A binder at this site has to cover exposed nonpolar side chains while accommodating the charges and backbone groups that lie among them. Any polar group that is buried gives up its hydrogen bonds to water and needs a replacement. The site, formed by several beta strands and a loop, belongs to a DUF5678 domain-containing protein from Microvirga, and the binder was a nanobody. All structures and outcomes described here were predicted by computer models, and none was checked in the laboratory.

Target sequence: MDVSLTSHPVYRAYVIDPNGGILIAHALICQSDDEAISKAKEYATGNAVELWDRGRKIAFIPLGGAPCVIF

Starting nanobody: QVQLVESGGGVVQPGRSLRLSCAASGFTGFILQSGWYRQAPGKQRELVASINAPDGKINYADSVKGRFTISRDNSKNTMYLQMNSLKPEDTAVYYCAKLVMSDYETSTRYWGQGTQVTVSS

Folding the sequences together gives this model.
Amino acid sequence: MDVSLTSHPVYRAYVIDPNGGILIAHALICQSDDEAISKAKEYATGNAVELWDRGRKIAFIPLGGAPCVIF
Amino acid sequence: QVQLVESGGGVVQPGRSLRLSCAASGFTGFILQSGWYRQAPGKQRELVASINAPDGKINYADSVKGRFTISRDNSKNTMYLQMNSLKPEDTAVYYCAKLVMSDYETSTRYWGQGTQVTVSS
């Protein structure tokens, strides 16, 4: 069976340190990219956030309310 | 059980080189980042170099860019830090670390015991 037909998104928010490393990661329980982006923004309070679904980079969420970069 | 074992520290004169090694074993979760940190006396522990697993991006602290190189040998489950042009300011205990994520949780960072690097005349 093709796993892609039965798999769920695995959304993760990576909180990014000033040098571009990962400070901490959070799993997000979401049903869509838009929902995941909205939830990931909650972690962009003192650091930027990278949002991923498995190996797919979805968005970069900068500090201070700057517009998100969607991929 | 997870283990991170650093080696390669020592006492060297300014301008010389050292290579640190970090052997990892026992990790069963998804490794998000592997990296080197250091802590000098009276200072906070700081990131020196890291490799992010999702895209392989390598990051360096500004103070070491151009002098230090992080690398890995996946066949030996070992990470390295090549430290060139060492300065007295590089004197610190160096730690390897791995950031690990299991299922539906916040990630956890695991640390080695540390290896002392001393740069002095």

Residues are numbered sequentially along each chain, not by an antibody scheme, and CDR1, CDR2 and CDR3 are the nanobody's binding loops. Each design made one edit to the current lead, meaning the best nanobody so far, and was compared with it. The starting sequence was the first to hold that place.

## Design 1: M101L

Leucine replaced Met101 in CDR3, which lay against the target's Arg12, Ala25, His26 and Ala27. The result was a predicted loss, and methionine stayed. The variant could not be placed reliably on the target, so its contacts were unknown. Both side chains are nonpolar, but the flexible, unbranched methionine may have fitted a space that branched leucine could not.

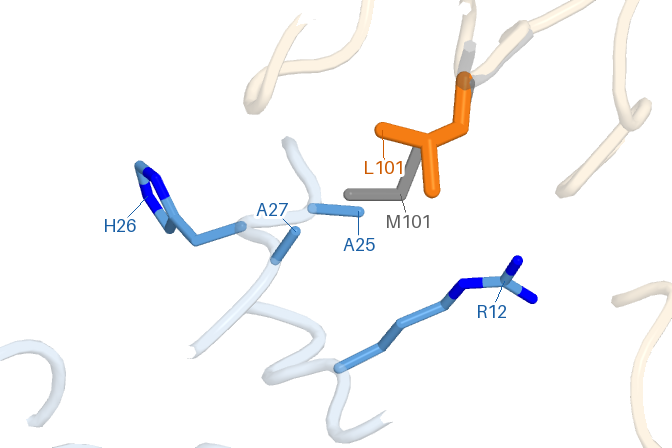
M101L beside target Arg12, Ala25, His26 and Ala27, with the old side chain gray, the new one orange and target residues blue. Here and below, any dashes link polar atoms that lie close in one sampled model; the text follows the consensus of the predictions, so the two can differ.

## Design 2: T106Q

Thr106 in CDR3, which touched target Ile24 and hydrogen-bonded to target His26, became the longer glutamine. Predicted binding was about the same, and the edit was set aside. Gln106 rested against both residues without the hydrogen bond, suggesting that this bond was either minor or replaceable by packing.

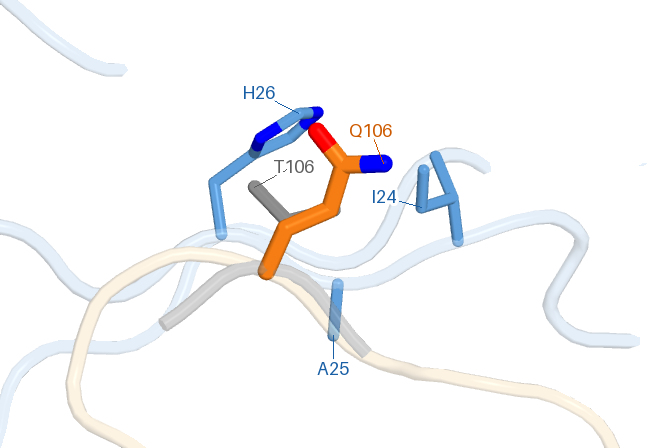
T106Q with target Ile24, Ala25 and His26.

## Design 3: Y104I

This edit put isoleucine in place of CDR3's Tyr104, which only grazed target Ala27. Neither a gain nor a loss was predicted, so tyrosine remained. Ile104 had no lasting contact with the target, and binder Met101 also lost touch with Ala27. The aromatic ring apparently added little to the interface.

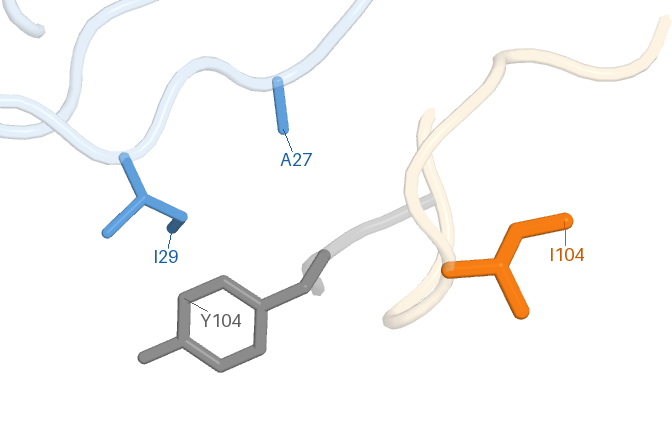
Y104I with target Ala27 and Ile29.

## Design 4: R109Q

Arg109 in CDR3 hydrogen-bonded to the backbone of target Ile22 and Leu23. Changing it to the shorter, neutral glutamine left the prediction level, and the current lead stood. Gln109 no longer engaged the target steadily, so the contacts do not explain the tolerance. Exposed hydrogen bonds can, however, be worth little when water readily replaces them.

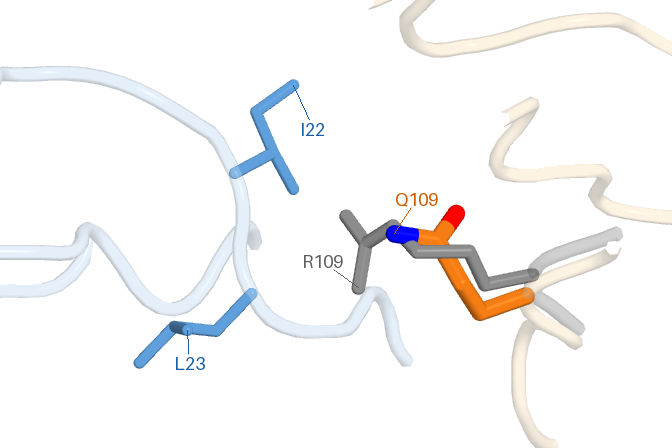
R109Q with target Ile22 and Leu23.

## Design 5: S107M

Methionine replaced Ser107 in CDR3. The serine sat against target Ala25, paired with it backbone to backbone, and made a further hydrogen bond to its main chain. A large predicted loss followed, and the edit was dropped. No dependable bound structure emerged. Methionine lacks the hydroxyl and was probably too long for a place where the two backbones approached so closely.

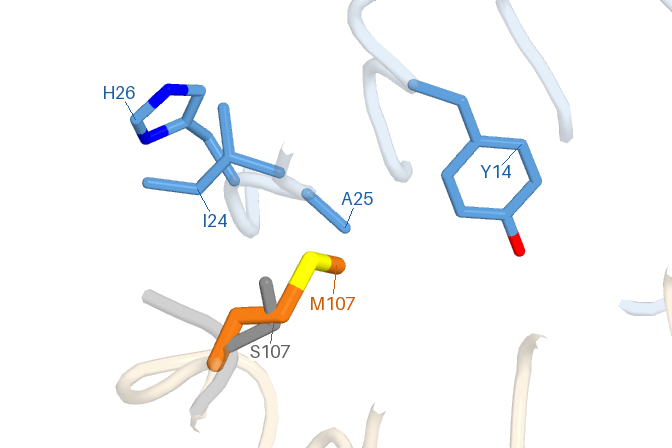
S107M laid onto the earlier design's pose, with target Tyr14, Ile24, Ala25 and His26.

## Design 6: S107V

The same binder serine, with its hydrogen bonds to target Ala25, was changed to valine. The predicted loss was again large, and serine stayed. This variant's position on the target was also uncertain. Valine is shorter than methionine but branches next to the backbone and has no hydroxyl, so even modest nonpolar bulk may have disturbed the pairing.

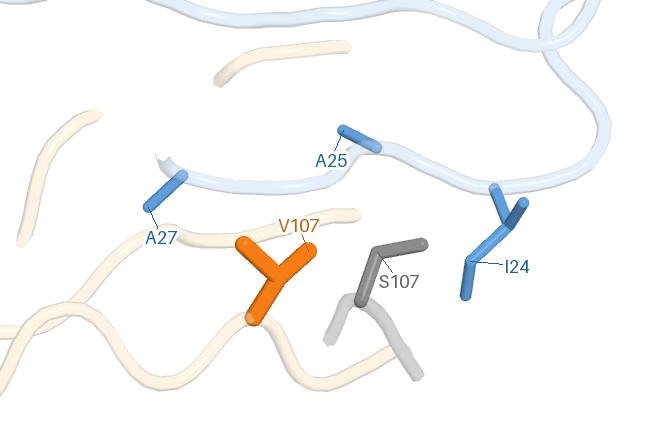
S107V with target Ile24, Ala25 and Ala27.

## Design 7: D55R

Asp55 in CDR2 leaned on target Trp52 and lay near the like charge of target Glu50. Reversing its charge with arginine made no appreciable predicted difference, and the edit was not kept. Arg55 still touched Trp52 but formed no salt bridge. Meanwhile, binder Asn52 lost its hydrogen bond to target Gly20, and binder Pro54 its contact with target Tyr14. These losses may have offset any relief from repulsion.

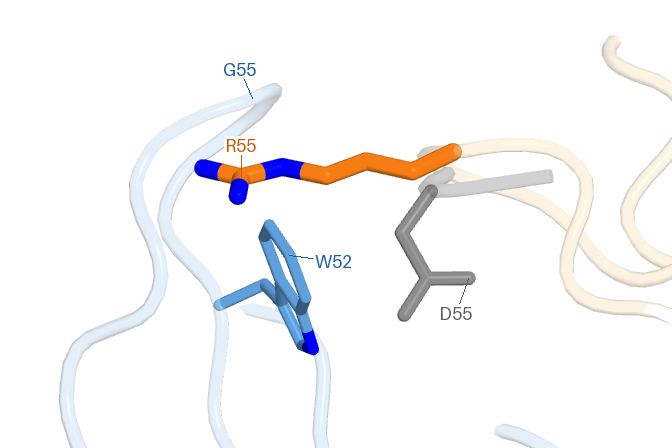
D55R with target Trp52 and Gly55.

## Design 8: F30E

Glutamate replaced Phe30 in CDR1, which rested against target Arg12. This brought a large predicted gain, and the design became the current lead. Glu30 formed a salt bridge with Arg12, whose positive charge was probably better served by a carboxylate than by an aromatic ring.

Contacts shifted elsewhere too. Binder Asn52 and Thr106 gained hydrogen bonds to the target backbone at Ile22 and Ala25, respectively, while binder Met101 stopped packing against target His26 and Thr106 against target Ile24. The salt bridge may therefore have been only part of the benefit.

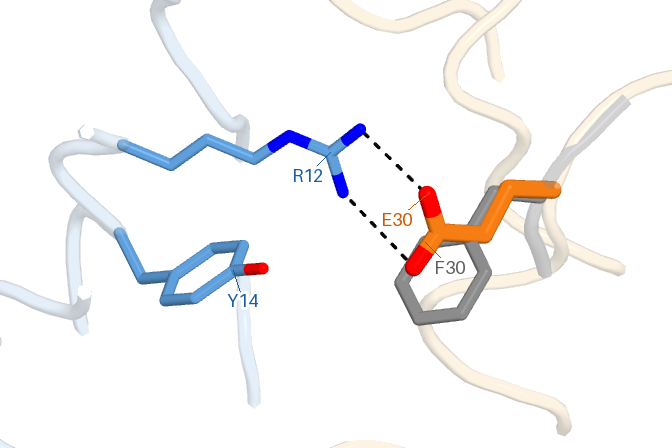
F30E with target Arg12 and Tyr14.

## Design 9: N52R

With F30E carried forward, arginine replaced Asn52 in CDR2, which hydrogen-bonded to the backbone of target Gly20 and Ile22 and also packed against Ile22. A gain was predicted, making this the current lead. Arg52 kept the Gly20 bond and the Ile22 packing, and added a salt bridge to target Glu50. Binder Asp55 no longer sat close to that acid.

Arginine's length likely let it cover nonpolar surface and still reach the negative charge, outweighing its nearness to the positive target Lys57. In CDR3, Thr106 gave up its bond to target Ala25 and returned to target Ile24.

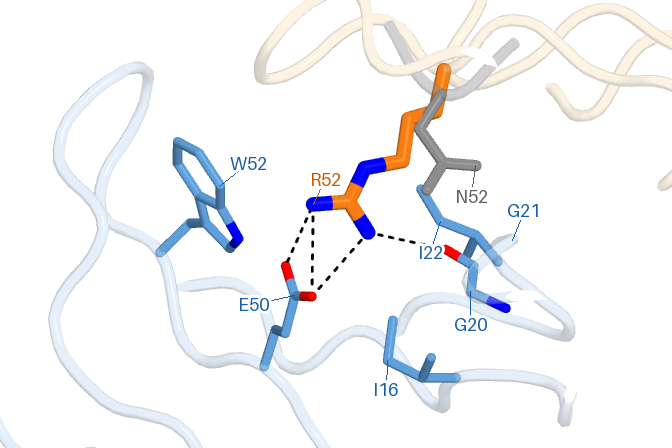
N52R with target Ile16, Gly20, Gly21, Ile22, Glu50 and Trp52.

## Design 10: T106I

Binder Thr106, now resting on target Ile24, was exchanged for isoleucine, which is similarly branched but wholly nonpolar. The prediction hardly moved, and threonine was retained. Ile106 touched target His26 as well as Ile24, just as glutamine had. Extra packing here seemed to offer little.

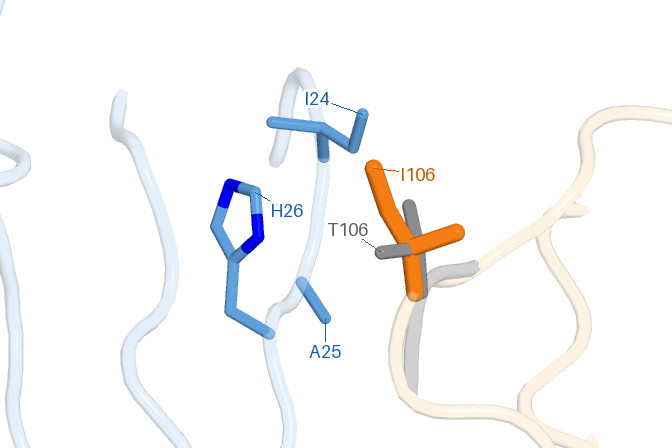
T106I with target Ile24, Ala25 and His26.

## Design 11: S107G

Glycine removed the side chain of binder Ser107, which nestled against target Ala25 and bonded to its backbone. This gave a predicted loss and was not adopted. The backbone pairing with Ala25 survived, but the additional hydrogen bond and the packing disappeared. Binder Glu105 also lost its backbone pairing with target Ala27, and binder Thr106 left target Ile24, although binder Asp103 gained a salt bridge to target Arg12. Smallness alone was evidently insufficient, perhaps because the hydroxyl steadied a loop that glycine made more flexible.

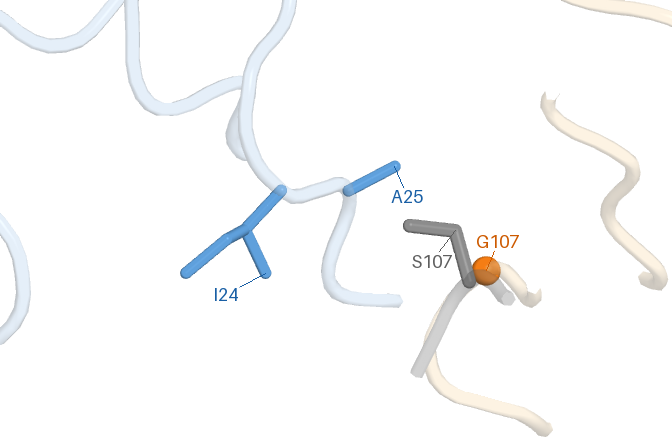
S107G with target Ile24 and Ala25.

## Design 12: N59T

Asn59 in CDR2, which met the target loop at Asn19 and Gly20, became threonine. The design was predicted to be on a par with the current lead and did not replace it. Thr59 touched Asn19 and hydrogen-bonded to its backbone but lost Gly20, plausibly an even trade.

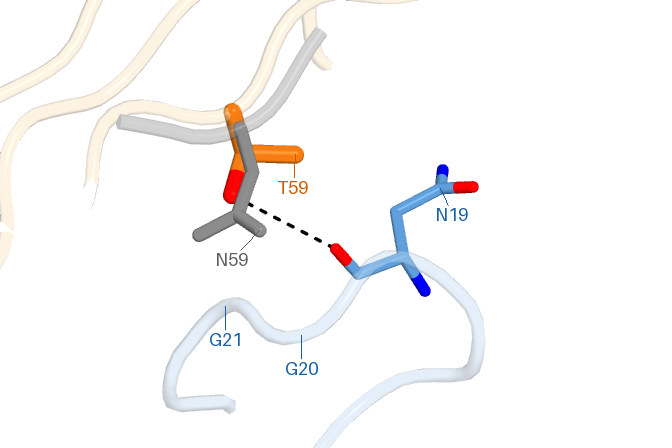
N59T with target Asn19, Gly20 and Gly21.

## Design 13: L32V

The smaller valine replaced Leu32 in CDR1, which in the current lead only brushed target Arg12, Tyr14, Ile22 and Ala25. No real change was predicted, so leucine stayed. Val32 settled against Tyr14, a contact that seemingly added little.

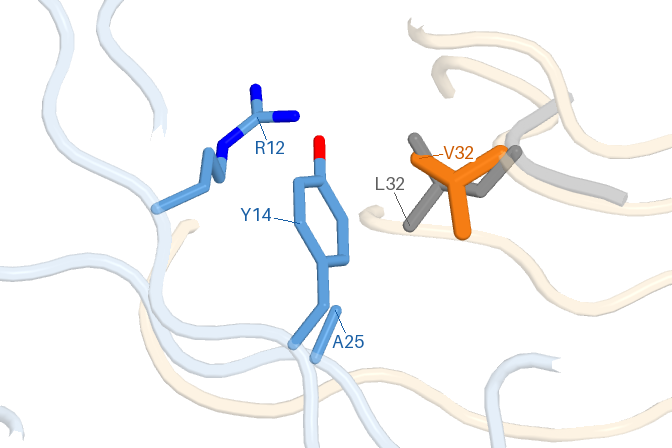
L32V with target Arg12, Tyr14 and Ala25.

## Design 14: R52P

Proline took the place of binder Arg52, which bonded to the backbone of target Gly20, covered Ile22 and paired with Glu50 near Lys57. The outcome was a predicted loss, and arginine was kept. Pro52 made no persistent contact with the target. Its short ring has no charge and cannot donate a hydrogen bond, which probably accounts for the loss, though it may also have constrained CDR2.

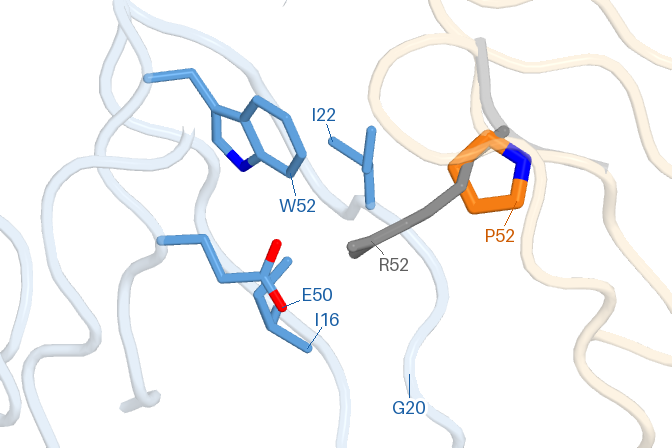
R52P with target Ile16, Gly20, Ile22, Glu50 and Trp52.

## Design 15: S107I

Binder Ser107, the hydrogen-bonding partner of target Ala25, was changed to isoleucine. With a large predicted loss, the edit was discarded. Ile107 touched target Ala25 and His26 but made neither of serine's hydrogen bonds. The backbone pairing of binder Glu105 with target Ala27 also went, as did the contact of binder Thr106 with target Ile24. The bulk likely pried the backbones apart, which would explain why all the larger replacements cost more than glycine.

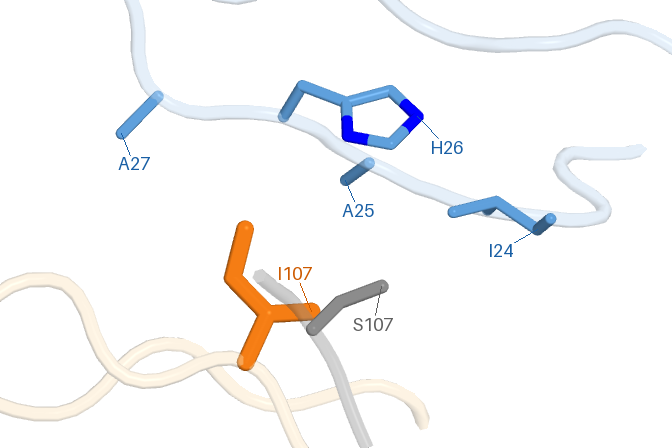
S107I with target Ile24, Ala25, His26 and Ala27.

## Design 16: R52D

Aspartate reversed the charge of binder Arg52, which spanned target Gly20, Ile22 and Glu50. A loss was predicted, leaving the current lead in place. Asp52 retained only the packing against Ile22, while binder Gln33 and Thr106 lost their packing against target Ile22 and Ile24, respectively. As with proline, the missing salt bridge and Gly20 hydrogen bond were the likely cause.

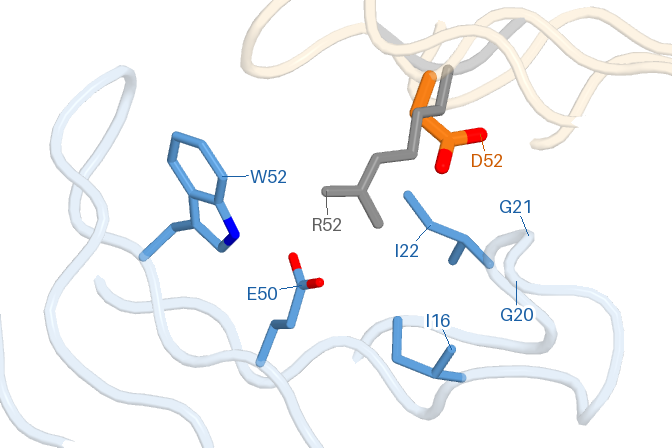
R52D with target Ile16, Gly20, Gly21, Ile22, Glu50 and Trp52.

## Design 17: R109W

Tryptophan replaced binder Arg109, which bonded to the backbone of target Ile22 and Leu23. Predicted binding held steady, and the edit was not carried forward. Trp109 kept a hydrogen bond to Leu23 and lay against it, while binder Thr106 exchanged its contact with target Ile24 for a bond to the backbone of target Ala25. Together with the glutamine result, this suggested that the position did not need a positive charge.

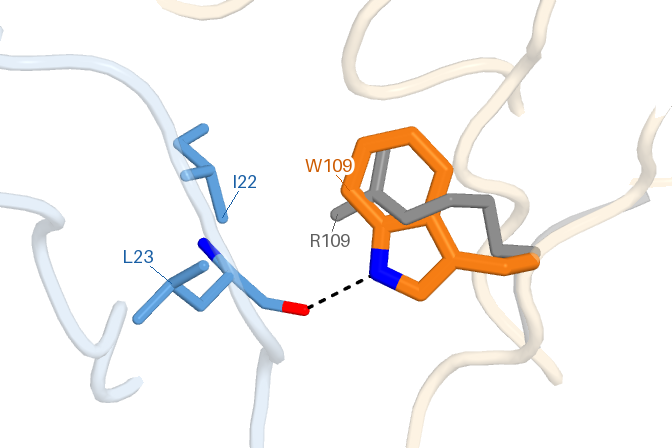
R109W with target Ile22 and Leu23.

## Design 18: L32I

Binder Leu32, in glancing contact with target Arg12, Tyr14, Ile22 and Ala25, became its isomer isoleucine. The prediction showed neither gain nor loss, and leucine remained. Like valine, Ile32 packed against Tyr14, so the exact shape of an aliphatic side chain appeared to matter little here.

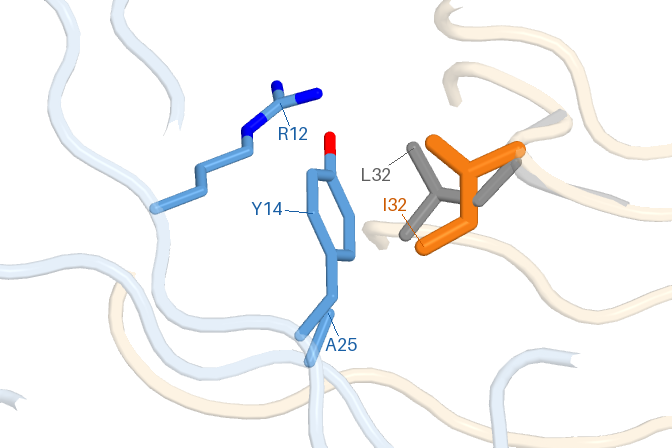
L32I with target Arg12, Tyr14 and Ala25.

## What the target wants

The best of the series was design 9, which carried F30E and N52R and showed a large predicted gain over the start.

Final nanobody: QVQLVESGGGVVQPGRSLRLSCAASGFTGEILQSGWYRQAPGKQRELVASIRAPDGKINYADSVKGRFTISRDNSKNTMYLQMNSLKPEDTAVYYCAKLVMSDYETSTRYWGQGTQVTVSS

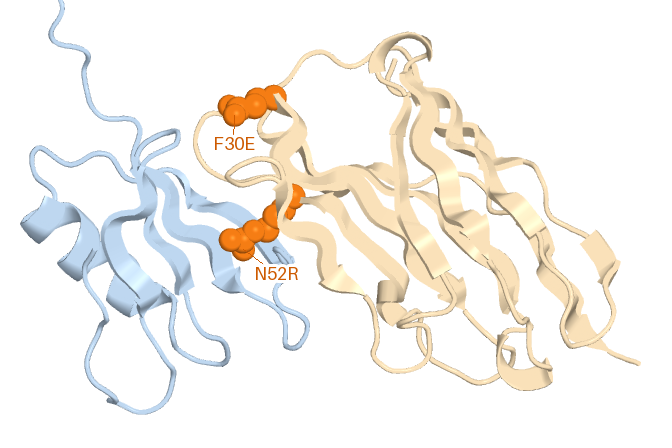
The whole final complex, with the target pale blue, the binder pale orange and the side chains changed by F30E and N52R as orange spheres.

The predictions favor a binder that complements the target's charges and pairs with its exposed strand backbone. In the confidently modelled final interface, binder Glu30 met target Arg12, and binder Arg52 reached target Glu50 while touching Ile22 and bonding to Gly20. These positions call for an acid and a long, positive side chain, respectively. In CDR3, Ser107 and Glu105 paired with the backbone of target Ala25 and Ala27. Position 107 favors serine's small size and hydroxyl, and position 101, against target Arg12 and Ala25, favors flexible methionine.

Binder Gln33, Pro54 and Leu99 also surrounded target Ile22, but they were never edited, so their preferences remain unknown. Binder positions 32, 55, 59, 104, 106 and 109 tolerated the replacements tried without benefiting from them, even when contacts were added.

The predictions argue most strongly against larger nonpolar side chains at binder position 107. They also disfavor glycine there, leucine at 101, and proline or aspartate at 52.